A nanobody against a DUF5629 domain-containing protein

The starting design was a 119-residue nanobody that sat against a DUF5629 domain-containing protein from Pseudomonadaceae, using all three CDR loops and part of its framework. All structures and binding outcomes described here were computed, and none was measured.

Target sequence: MTDATPNLSSALNDSDMLIINGLHAFEFTFDQHLLIESMDGRDLKRWKFSPEQLAAATFDESLQSWLLINEDGEHRLVCLSAFTGNNNDEDEADADA

Starting nanobody: QVQLQESGGGLVQAGGSLRLSCAASGYIFLIRATAWYRQAPGKEREFVAAIRRGGGTEYADSVKGRFTISRDNAKNTVYLQMNSLKPEDTAVYYCAAAVRIGYRYTAYWGQGTQVTVSS

Computed backbone of the complex, before any changes:
């Protein structure tokens, strides 16, 4: 039995949008370093992660998100693919189905 | 390149509705997501809503349940339906399109459309 282990590089490649620390981000580069930019307020916020920091990332299965650590501390990253759901869902009562 | 043109802003009474449009042109096949942001005078620009290429949507908590983002692929246009408007929704609304080239995602922005909600 072969598990599909989450892989951050694959998740980033499949993403159309990121949420970092609760902030939506449309601009990011993930060649070797991951650089994420968010237009939060008047100032552009940036997060940068080295290849080593990316390799140390861990996947949180309960929150379906990645924990990344850089020089500025801990960061939570959600990778949203083109087909993931929305948060304005009137049908949220599907937990019993 | 990608060009974005917003329209549909204006003056409306509190409790009213408006529909904003964001028409895209140029290399539109590169667009992976389209979003609305807003900025009120003297305040920081904030995320409002986004729709991703496959139809997934995101909303800021402050607008969830009142605003609906949608897309008409035949017209290359993304809409923001704004219902139950409040004076706090007064802002310039900006459309942004995320474009992917290789490993880089870059946003293109429209020039904005003013929404004014009077009490």
């Amino acid at each position: 039995m072969t598990d599909a282990t989450p892989n951050l590089s694959s998740a980033l490649n499949d993403s159309d949008m990121l949420i970092i620390n609760g902030l939506h981000a449309f601009e990011f580069t993930f060649d070797q370093h991951l650089l994420i930019e968010s237009m939060d307020g008047r100032d552009l916020k940036r997060w940068k992660f080295s290849p080593e920091q990316l390799a140390a990332a861990t996947f949180d299965e309960s929150l379906q998100s990645w924990l990344l650590i850089n020089e500025d501390g801990e960061h939570r990253l959600v990778c949203l693919s083109a087909f993931t759901g929305n948060n304005n869902d009137e049908d949220e009562a599907d937990a019993d189905a | 390149q990608v060009q974005l043109q917003e329209s549909g802003g204006g003056l409306v009474q509190a409790g009213g509705s408006l529909r904003l449009s964001c028409a895209a042109s140029g290399y539109i096949f590169l667009i992976r997501a389209t979003a609305w942001y807003r900025q009120a005078p003297g305040k920081e620009r904030e995320f409002v809503a986004a729709i991703r290429r496959g139809g997934g949507t995101e909303y800021a908590d402050s607008v969830k349940g009142r605003f609906t983002i949608s897309r008409d692929n035949a017209k290359n246009t993304v809409y923001l339906q704004m219902n139950s408007l409040k004076p706090e929704d007064t802002a310039v609304y900006y459309c942004a399109a995320a474009v992917r080239i290789g490993y880089r995602y870059t946003a293109y922005w429209g020039q904005g459309t003013q929404v004014t909600v009077s009490s």

Residues are numbered sequentially along each chain, without an antibody scheme. In the binder's CDR3, Tyr103 and Tyr105 paired backbones with target Phe30 and Phe28, while Arg100 hydrogen bonded to target Asn13. Binder Ala35 and Ala98 lay against target Phe26, and binder Arg32 formed a salt bridge with target Asp16. CDR2 covered target Met17, His24 and Leu80. Each round was compared with the reference, the best design so far, which was initially this one.

In round 1, p.Thr34Met/p.Gly54Asp/p.Gly56Arg decreased predicted affinity. Binder Gly54 had shared a backbone hydrogen bond with target Ala82, whereas Gly56 only grazed the target and Thr34 had no lasting contact. The variant could not be placed reliably, leaving its contacts unknown. Losing the glycines may have restricted the shape of CDR2.

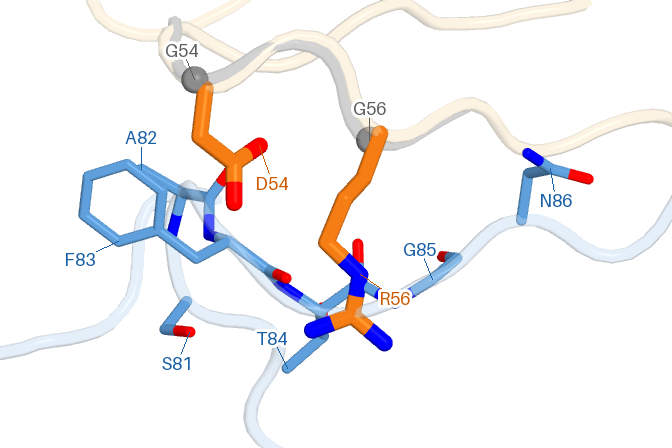
Mutations p.Gly54Asp/p.Gly56Arg on the reference pose, with old side chains gray, new ones orange and target Ser81 through Asn86 blue. In every panel, a dashed line is a polar contact in that particular model; the description keeps to bonds found in a majority of the models.

Round 2 tried p.Arg52Asn/p.Glu58Trp/p.Arg100Thr, and predicted affinity decreased sharply. Binder Arg52 had hydrogen bonded to the backbone of target Ser81 and Thr84, Glu58 to target His24, and Arg100 to target Asn13. No dependable pose emerged, perhaps because polar contacts in CDR2 and CDR3 were disturbed together.

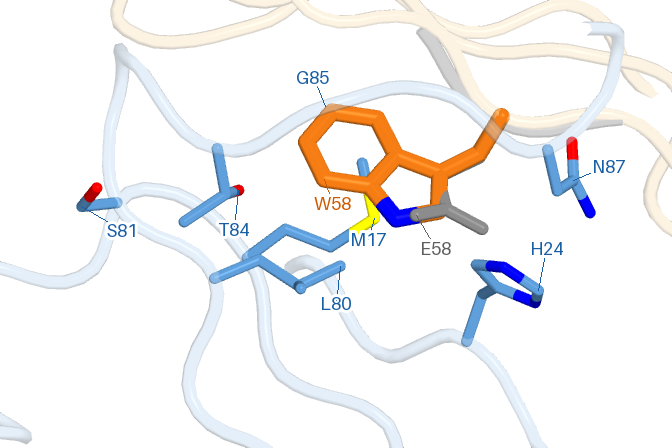
Mutation p.Glu58Trp on the reference pose, near target Met17, His24 and Leu80.

With p.Arg100Tyr/p.Tyr103Leu/p.Tyr105Leu in round 3, predicted affinity decreased. Both CDR3 tyrosines had rested on target Phe30. Leucine can make the same backbone bonds in principle, but the variant's placement was uncertain, and no single mutation could be blamed.

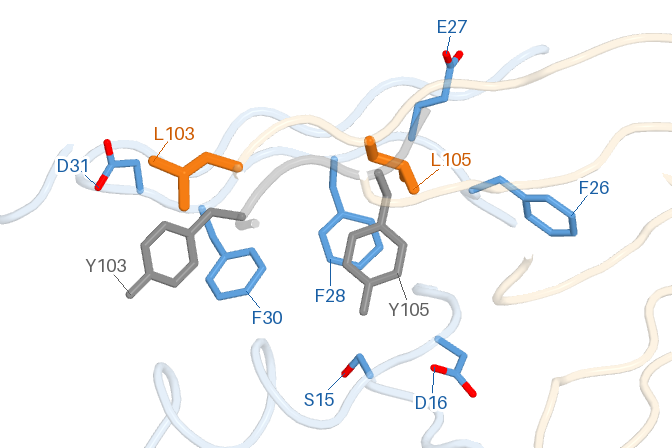
Mutations p.Tyr103Leu/p.Tyr105Leu on the reference pose, along target Phe28, Phe30 and Asp31.

Round 4, p.Thr34Ile/p.Ala98Lys/p.Tyr103Val, brought a decrease in predicted affinity. The methyl group of binder Ala98 had touched target Phe26. A long, charged lysine may have fitted poorly there, though it came with other changes and no trustworthy pose.

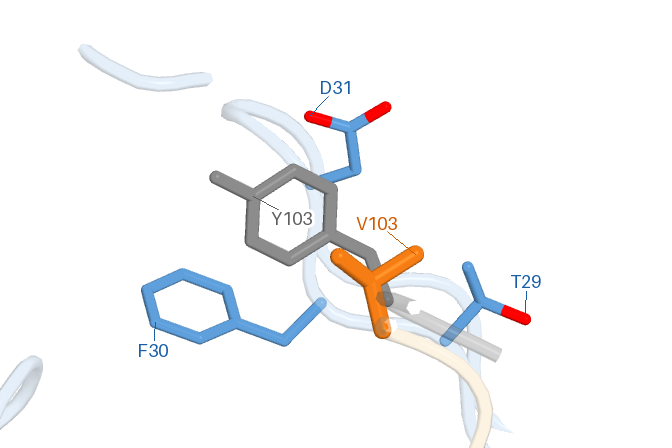
Mutation p.Tyr103Val beside target Thr29, Phe30 and Asp31.

In round 5, p.Ala50Val alone decreased predicted affinity. This CDR2 alanine had lain against target Met17. Valine adds little bulk, yet the binding mode became uncertain, suggesting limited room for a branched side chain.

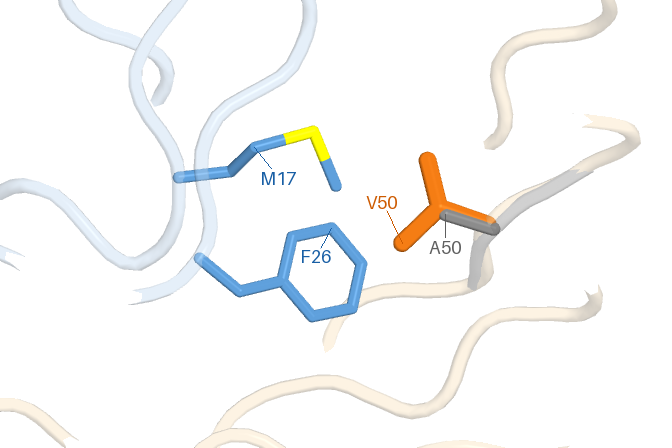
Mutation p.Ala50Val on the reference pose, with target Met17 and Phe26.

Round 6 combined p.Arg52Tyr/p.Tyr59Leu/p.Tyr105Val, for a decrease in predicted affinity. Binder Arg52 and Tyr105 had both contacted target Asp16, while Tyr59 was peripheral. Without a reliable model of the new complex, their effects could not be separated.

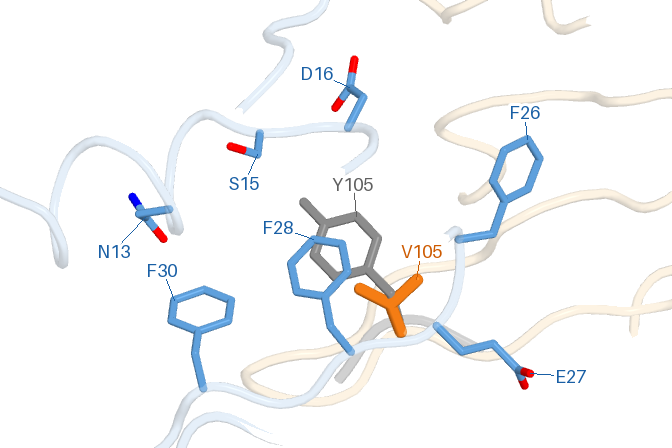
Mutation p.Tyr105Val on the reference pose, near target Asp16, Phe28 and Phe30.

After p.Ala35Trp/p.Gly55Phe/p.Arg100Tyr in round 7, predicted affinity decreased greatly. Binder Ala35 had sat directly against target Phe26, and Gly55 had only skimmed target Ala82. The new arrangement was unresolved, but tryptophan plausibly crowded the phenylalanine, compounding the loss of the binder's Arg100.

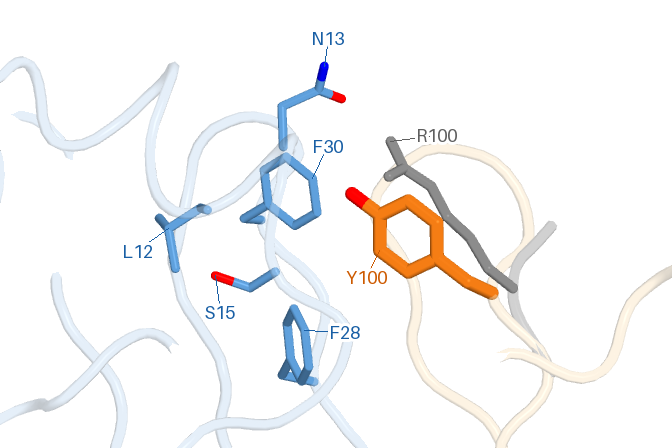
Mutation p.Arg100Tyr on the reference pose, near target Asn13, Ser15 and Phe30.

Round 8 introduced p.Arg52His/p.Tyr59Arg/p.Tyr103Met, which decreased predicted affinity. Histidine is shorter than arginine and may not have spanned target Asp16, Met17 and Leu80, while methionine removed the ring that had met target Phe30 and Asp31. No settled pose was available to check either idea.

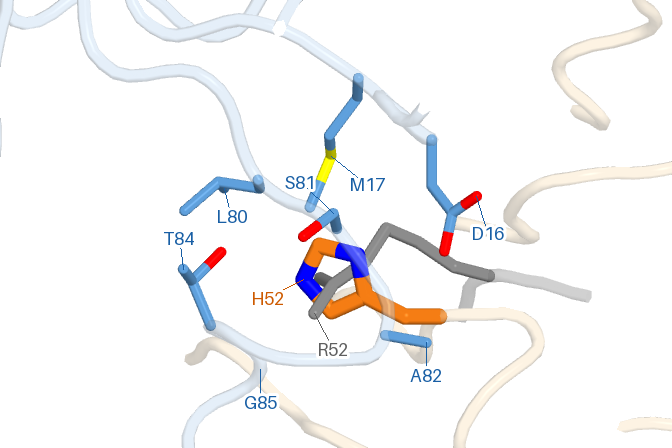
Mutation p.Arg52His among target Asp16, Met17, Leu80 and Ser81.

In round 9, p.Arg100Leu decreased predicted affinity. Leucine's side chain cannot donate the hydrogen bonds that arginine had made to Asn13 in a target helix. The variant had no clear placement, but this single change suggested that the arginine mattered.

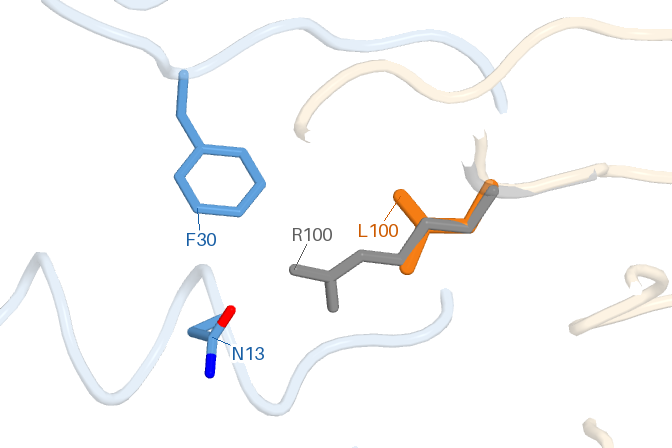
Mutation p.Arg100Leu on the reference pose, with target Asn13 and Phe30.

Round 10 tested p.Ala35Val/p.Glu58Met/p.Tyr103Gln, and predicted affinity decreased. The mutations added bulk beside target Phe26 and removed the carboxylate that had bonded to target His24. Either could have contributed, although the new contacts remained undetermined.

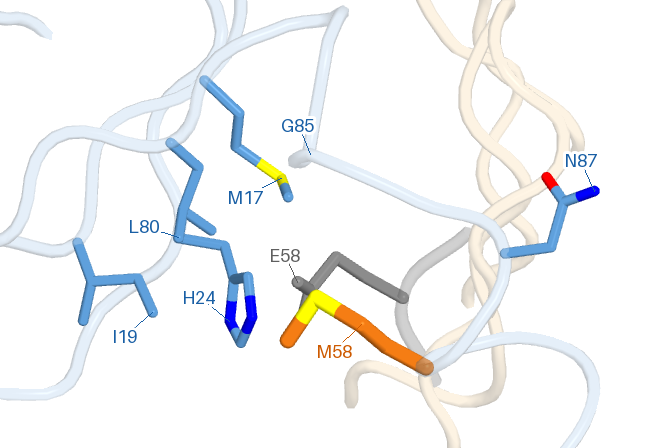
Mutation p.Glu58Met near target Met17, Ile19, His24 and Leu80.

For p.Arg100Met in round 11, the result was a decrease in predicted affinity. Methionine is long and flexible but lacks the guanidinium group, and it too gave no secure pose. Together with leucine, it implied that a hydrophobic chain could not replace hydrogen bonding near target Asn13.

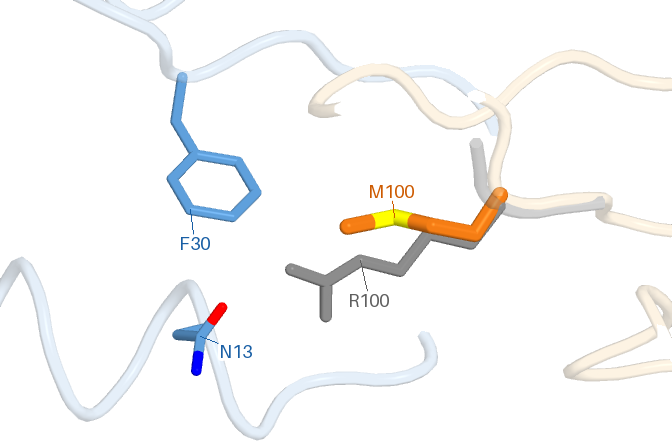
Mutation p.Arg100Met on the reference pose, with target Asn13 and Phe30.

In round 12, p.Tyr105Gln increased predicted affinity greatly, and the variant became the reference. The tyrosine had leaned on target Asp16, Phe28 and Phe30 and bonded to the backbone of target Ser15. Glutamine kept the backbone pairing and packing with target Phe28, and hydrogen bonded to the backbone of target Asp16 and Phe26. Its slim amide, both a donor and an acceptor, probably suited these main-chain groups better than a bulky ring. Elsewhere, binder Ala33 and Phe47 gained contact with target Phe26, and binder Arg100 exchanged a bond to the target's Asn13 side chain for one to its Ser15 backbone.

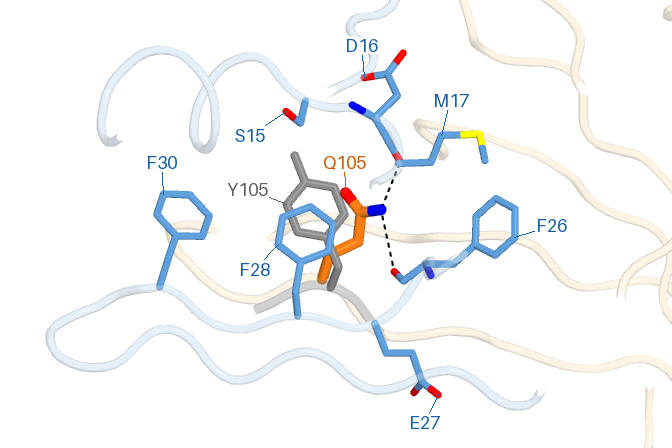
Mutation p.Tyr105Gln among target Ser15, Asp16, Phe26 and Phe28.

Round 13 added p.Arg32Lys/p.Glu58Ile/p.Tyr59Gln to the Gln105 design, and predicted affinity decreased. Lysine kept the positive charge but lost the salt bridge to target Asp16, although binder Arg52 formed one instead. Isoleucine lost the hydrogen bond to target His24 and scarcely reached target Met17 and Leu80. Binder Ala33, Tyr37 and Phe47 also left target Phe26, so the cost probably extended beyond the mutated sites.

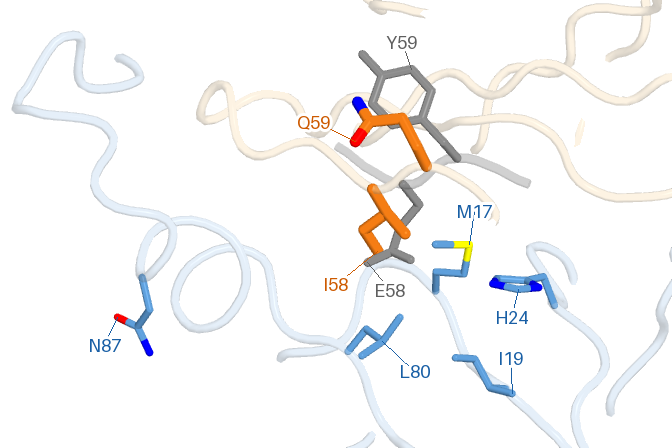
Mutations p.Glu58Ile/p.Tyr59Gln near target Met17, His24, Leu80 and Asn87.

With p.Ala50Arg/p.Arg53Glu/p.Tyr103Phe, round 14 gave a decrease in predicted affinity. Binder Phe103 preserved the tyrosine's contacts. Binder Arg50 formed a salt bridge with target Asp16, but the nanobody shifted, its Arg32 lost that same partner, and its Tyr37 and Phe47 came away from target Phe26. Binder Glu53 found no stable contact, and its charge may have been unfavorable near the aspartate.

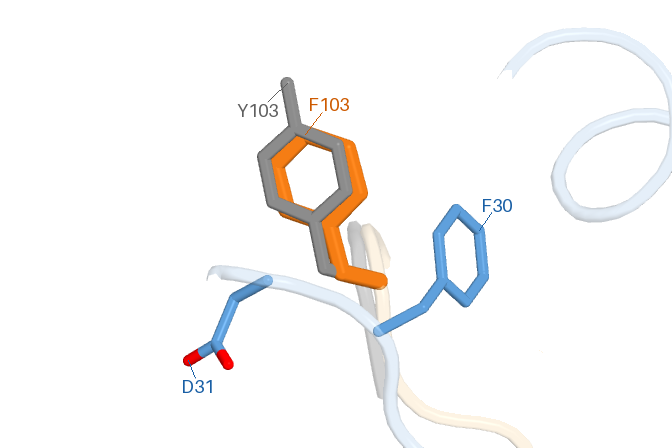
Mutation p.Tyr103Phe beside target Phe30 and Asp31.

In round 15, p.Arg53Phe decreased predicted affinity. This CDR2 arginine had only brushed target Asp16 and Ala82. Phenylalanine bonded to the aspartate through its backbone, but binder Arg32 lost its salt bridge there and binder Tyr37 left target Phe26. A marginal residue thus seemed able to influence contacts elsewhere.

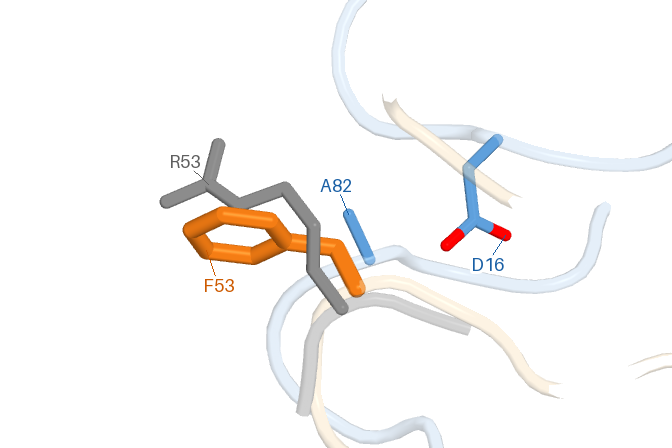
Mutation p.Arg53Phe with target Asp16 and Ala82.

Round 16, p.Arg32Tyr/p.Gly56Val/p.Arg104Ser, produced a large decrease in predicted affinity. Tyrosine still touched target Asp16 but could not pair with its charge, and binder Tyr37, Phe47 and Ala50 all lost target Phe26. A hydrogen bond from binder Ser104 to target Thr29 and a substitute salt bridge from binder Arg52 apparently did not compensate.

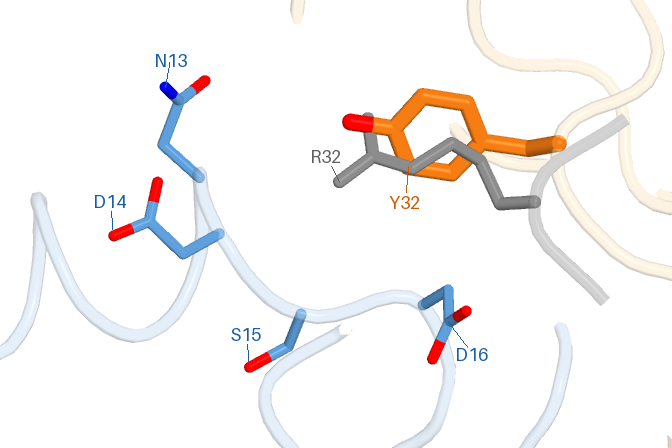
Mutation p.Arg32Tyr beside target Asn13 through Asp16.

Round 17 tried p.Tyr103Asn/p.Gln105Asn/p.Ala107Leu, and predicted affinity increased, so all three passed into the reference. Binder Asn103 kept the backbone pairing with target Phe30 while giving up contact with target Asp31, and Asn105 reproduced the glutamine's bonds. Binder Leu107 retained the alanine's hold on target Glu27 and also reached target Phe26. That extra hydrophobic cover may have helped, as may a new salt bridge from binder Arg53 to target Asp16, but none of the mutations was tested alone.

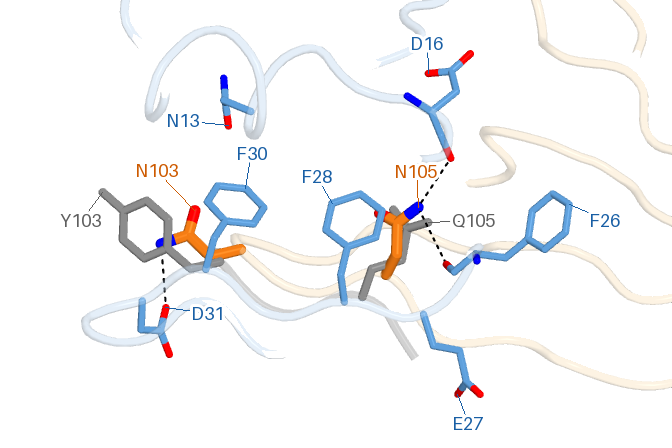
Mutations p.Tyr103Asn/p.Gln105Asn along target Asp16, Phe26, Phe28 and Phe30.

After p.Ile51Pro/p.Tyr59Phe/p.Thr106Val in round 18, predicted affinity decreased steeply. All three binder residues had been at the fringe of the interface. Proline gained packing and a backbone bond with target Phe83, but the nanobody moved, separating binder Tyr37 from target Met39 and binder Arg52 from target Asp16. Proline is rigid and lacks a backbone NH, so it may have distorted the base of CDR2.

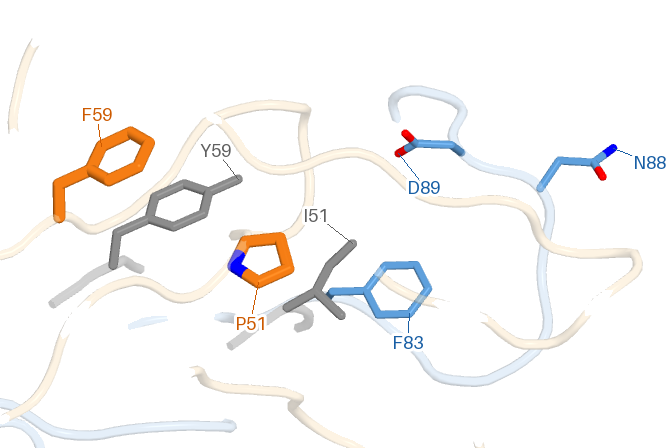
Mutations p.Ile51Pro/p.Tyr59Phe near target Phe83, Asn88 and Asp89.

In round 19, p.Arg52Ile/p.Gly102Arg/p.Asn105Gln increased predicted affinity and gave a new reference. Isoleucine surrendered the arginine's hydrogen bonds but nestled against target Asp16, Met17, Leu80 and Ser81, a partly hydrophobic patch that plausibly suited it. Binder Arg102, like the glycine, hardly met target Phe30, and Gln105 bonded as asparagine had. The pose adjusted, and binder Arg100 gained a hydrogen bond to target Ser15 and regained contact with target Phe28. The improvement could be credited only to the combination.

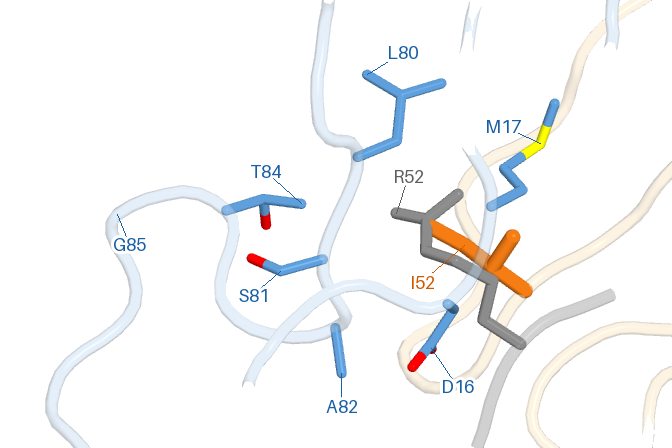
Mutation p.Arg52Ile among target Asp16, Met17, Leu80 and Ser81.

The round 19 design was the best overall, with a confidently modelled interface and a large increase in predicted affinity over the start. It carried p.Arg52Ile/p.Gly102Arg/p.Tyr103Asn/p.Tyr105Gln/p.Ala107Leu.

Final nanobody: QVQLQESGGGLVQAGGSLRLSCAASGYIFLIRATAWYRQAPGKEREFVAAIIRGGGTEYADSVKGRFTISRDNAKNTVYLQMNSLKPEDTAVYYCAAAVRIRNRQTLYWGQGTQVTVSS

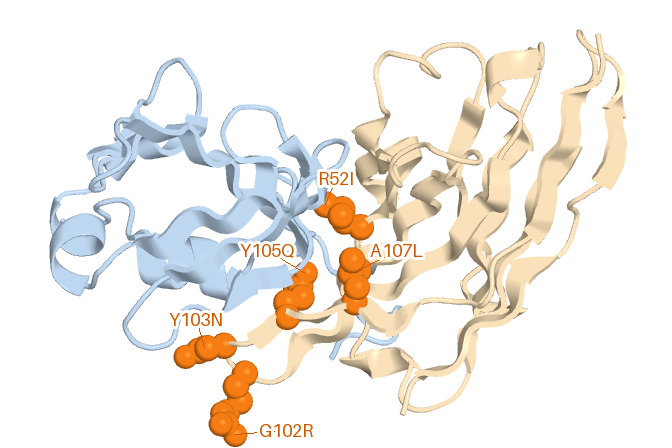
The whole final complex, with the target pale blue, the binder pale orange and side chains that differ from the start as orange spheres.

The predictions favored a binder whose CDR3 paired backbones with target Phe28 and Phe30 and carried an amide at position 105, reaching the backbone of target Asp16 and Phe26. Glutamine there gave the only gain traced to a single mutation, and asparagine made the same contacts. Binder position 103 did not need a ring. Around target Phe26, the favored arrangement combined small binder residues at 33, 35, 50 and 98 with framework Tyr37 and Phe47 and a leucine at 107.

The preferred polar partners were binder Arg32 and Arg53 for target Asp16, binder Arg100 for the target backbone around Asn13, and binder Glu58 for target His24. Isoleucine fitted at binder position 52, over target Met17 and Leu80. The predictions argued against hydrophobic replacements for binder Arg53 or Arg100 and against enlarging Ala50. With less certainty, because the mutations came in groups, they also disfavored bulk at binder positions 35 and 98, proline at 51, and replacing Arg32, Glu58 or the CDR2 glycines.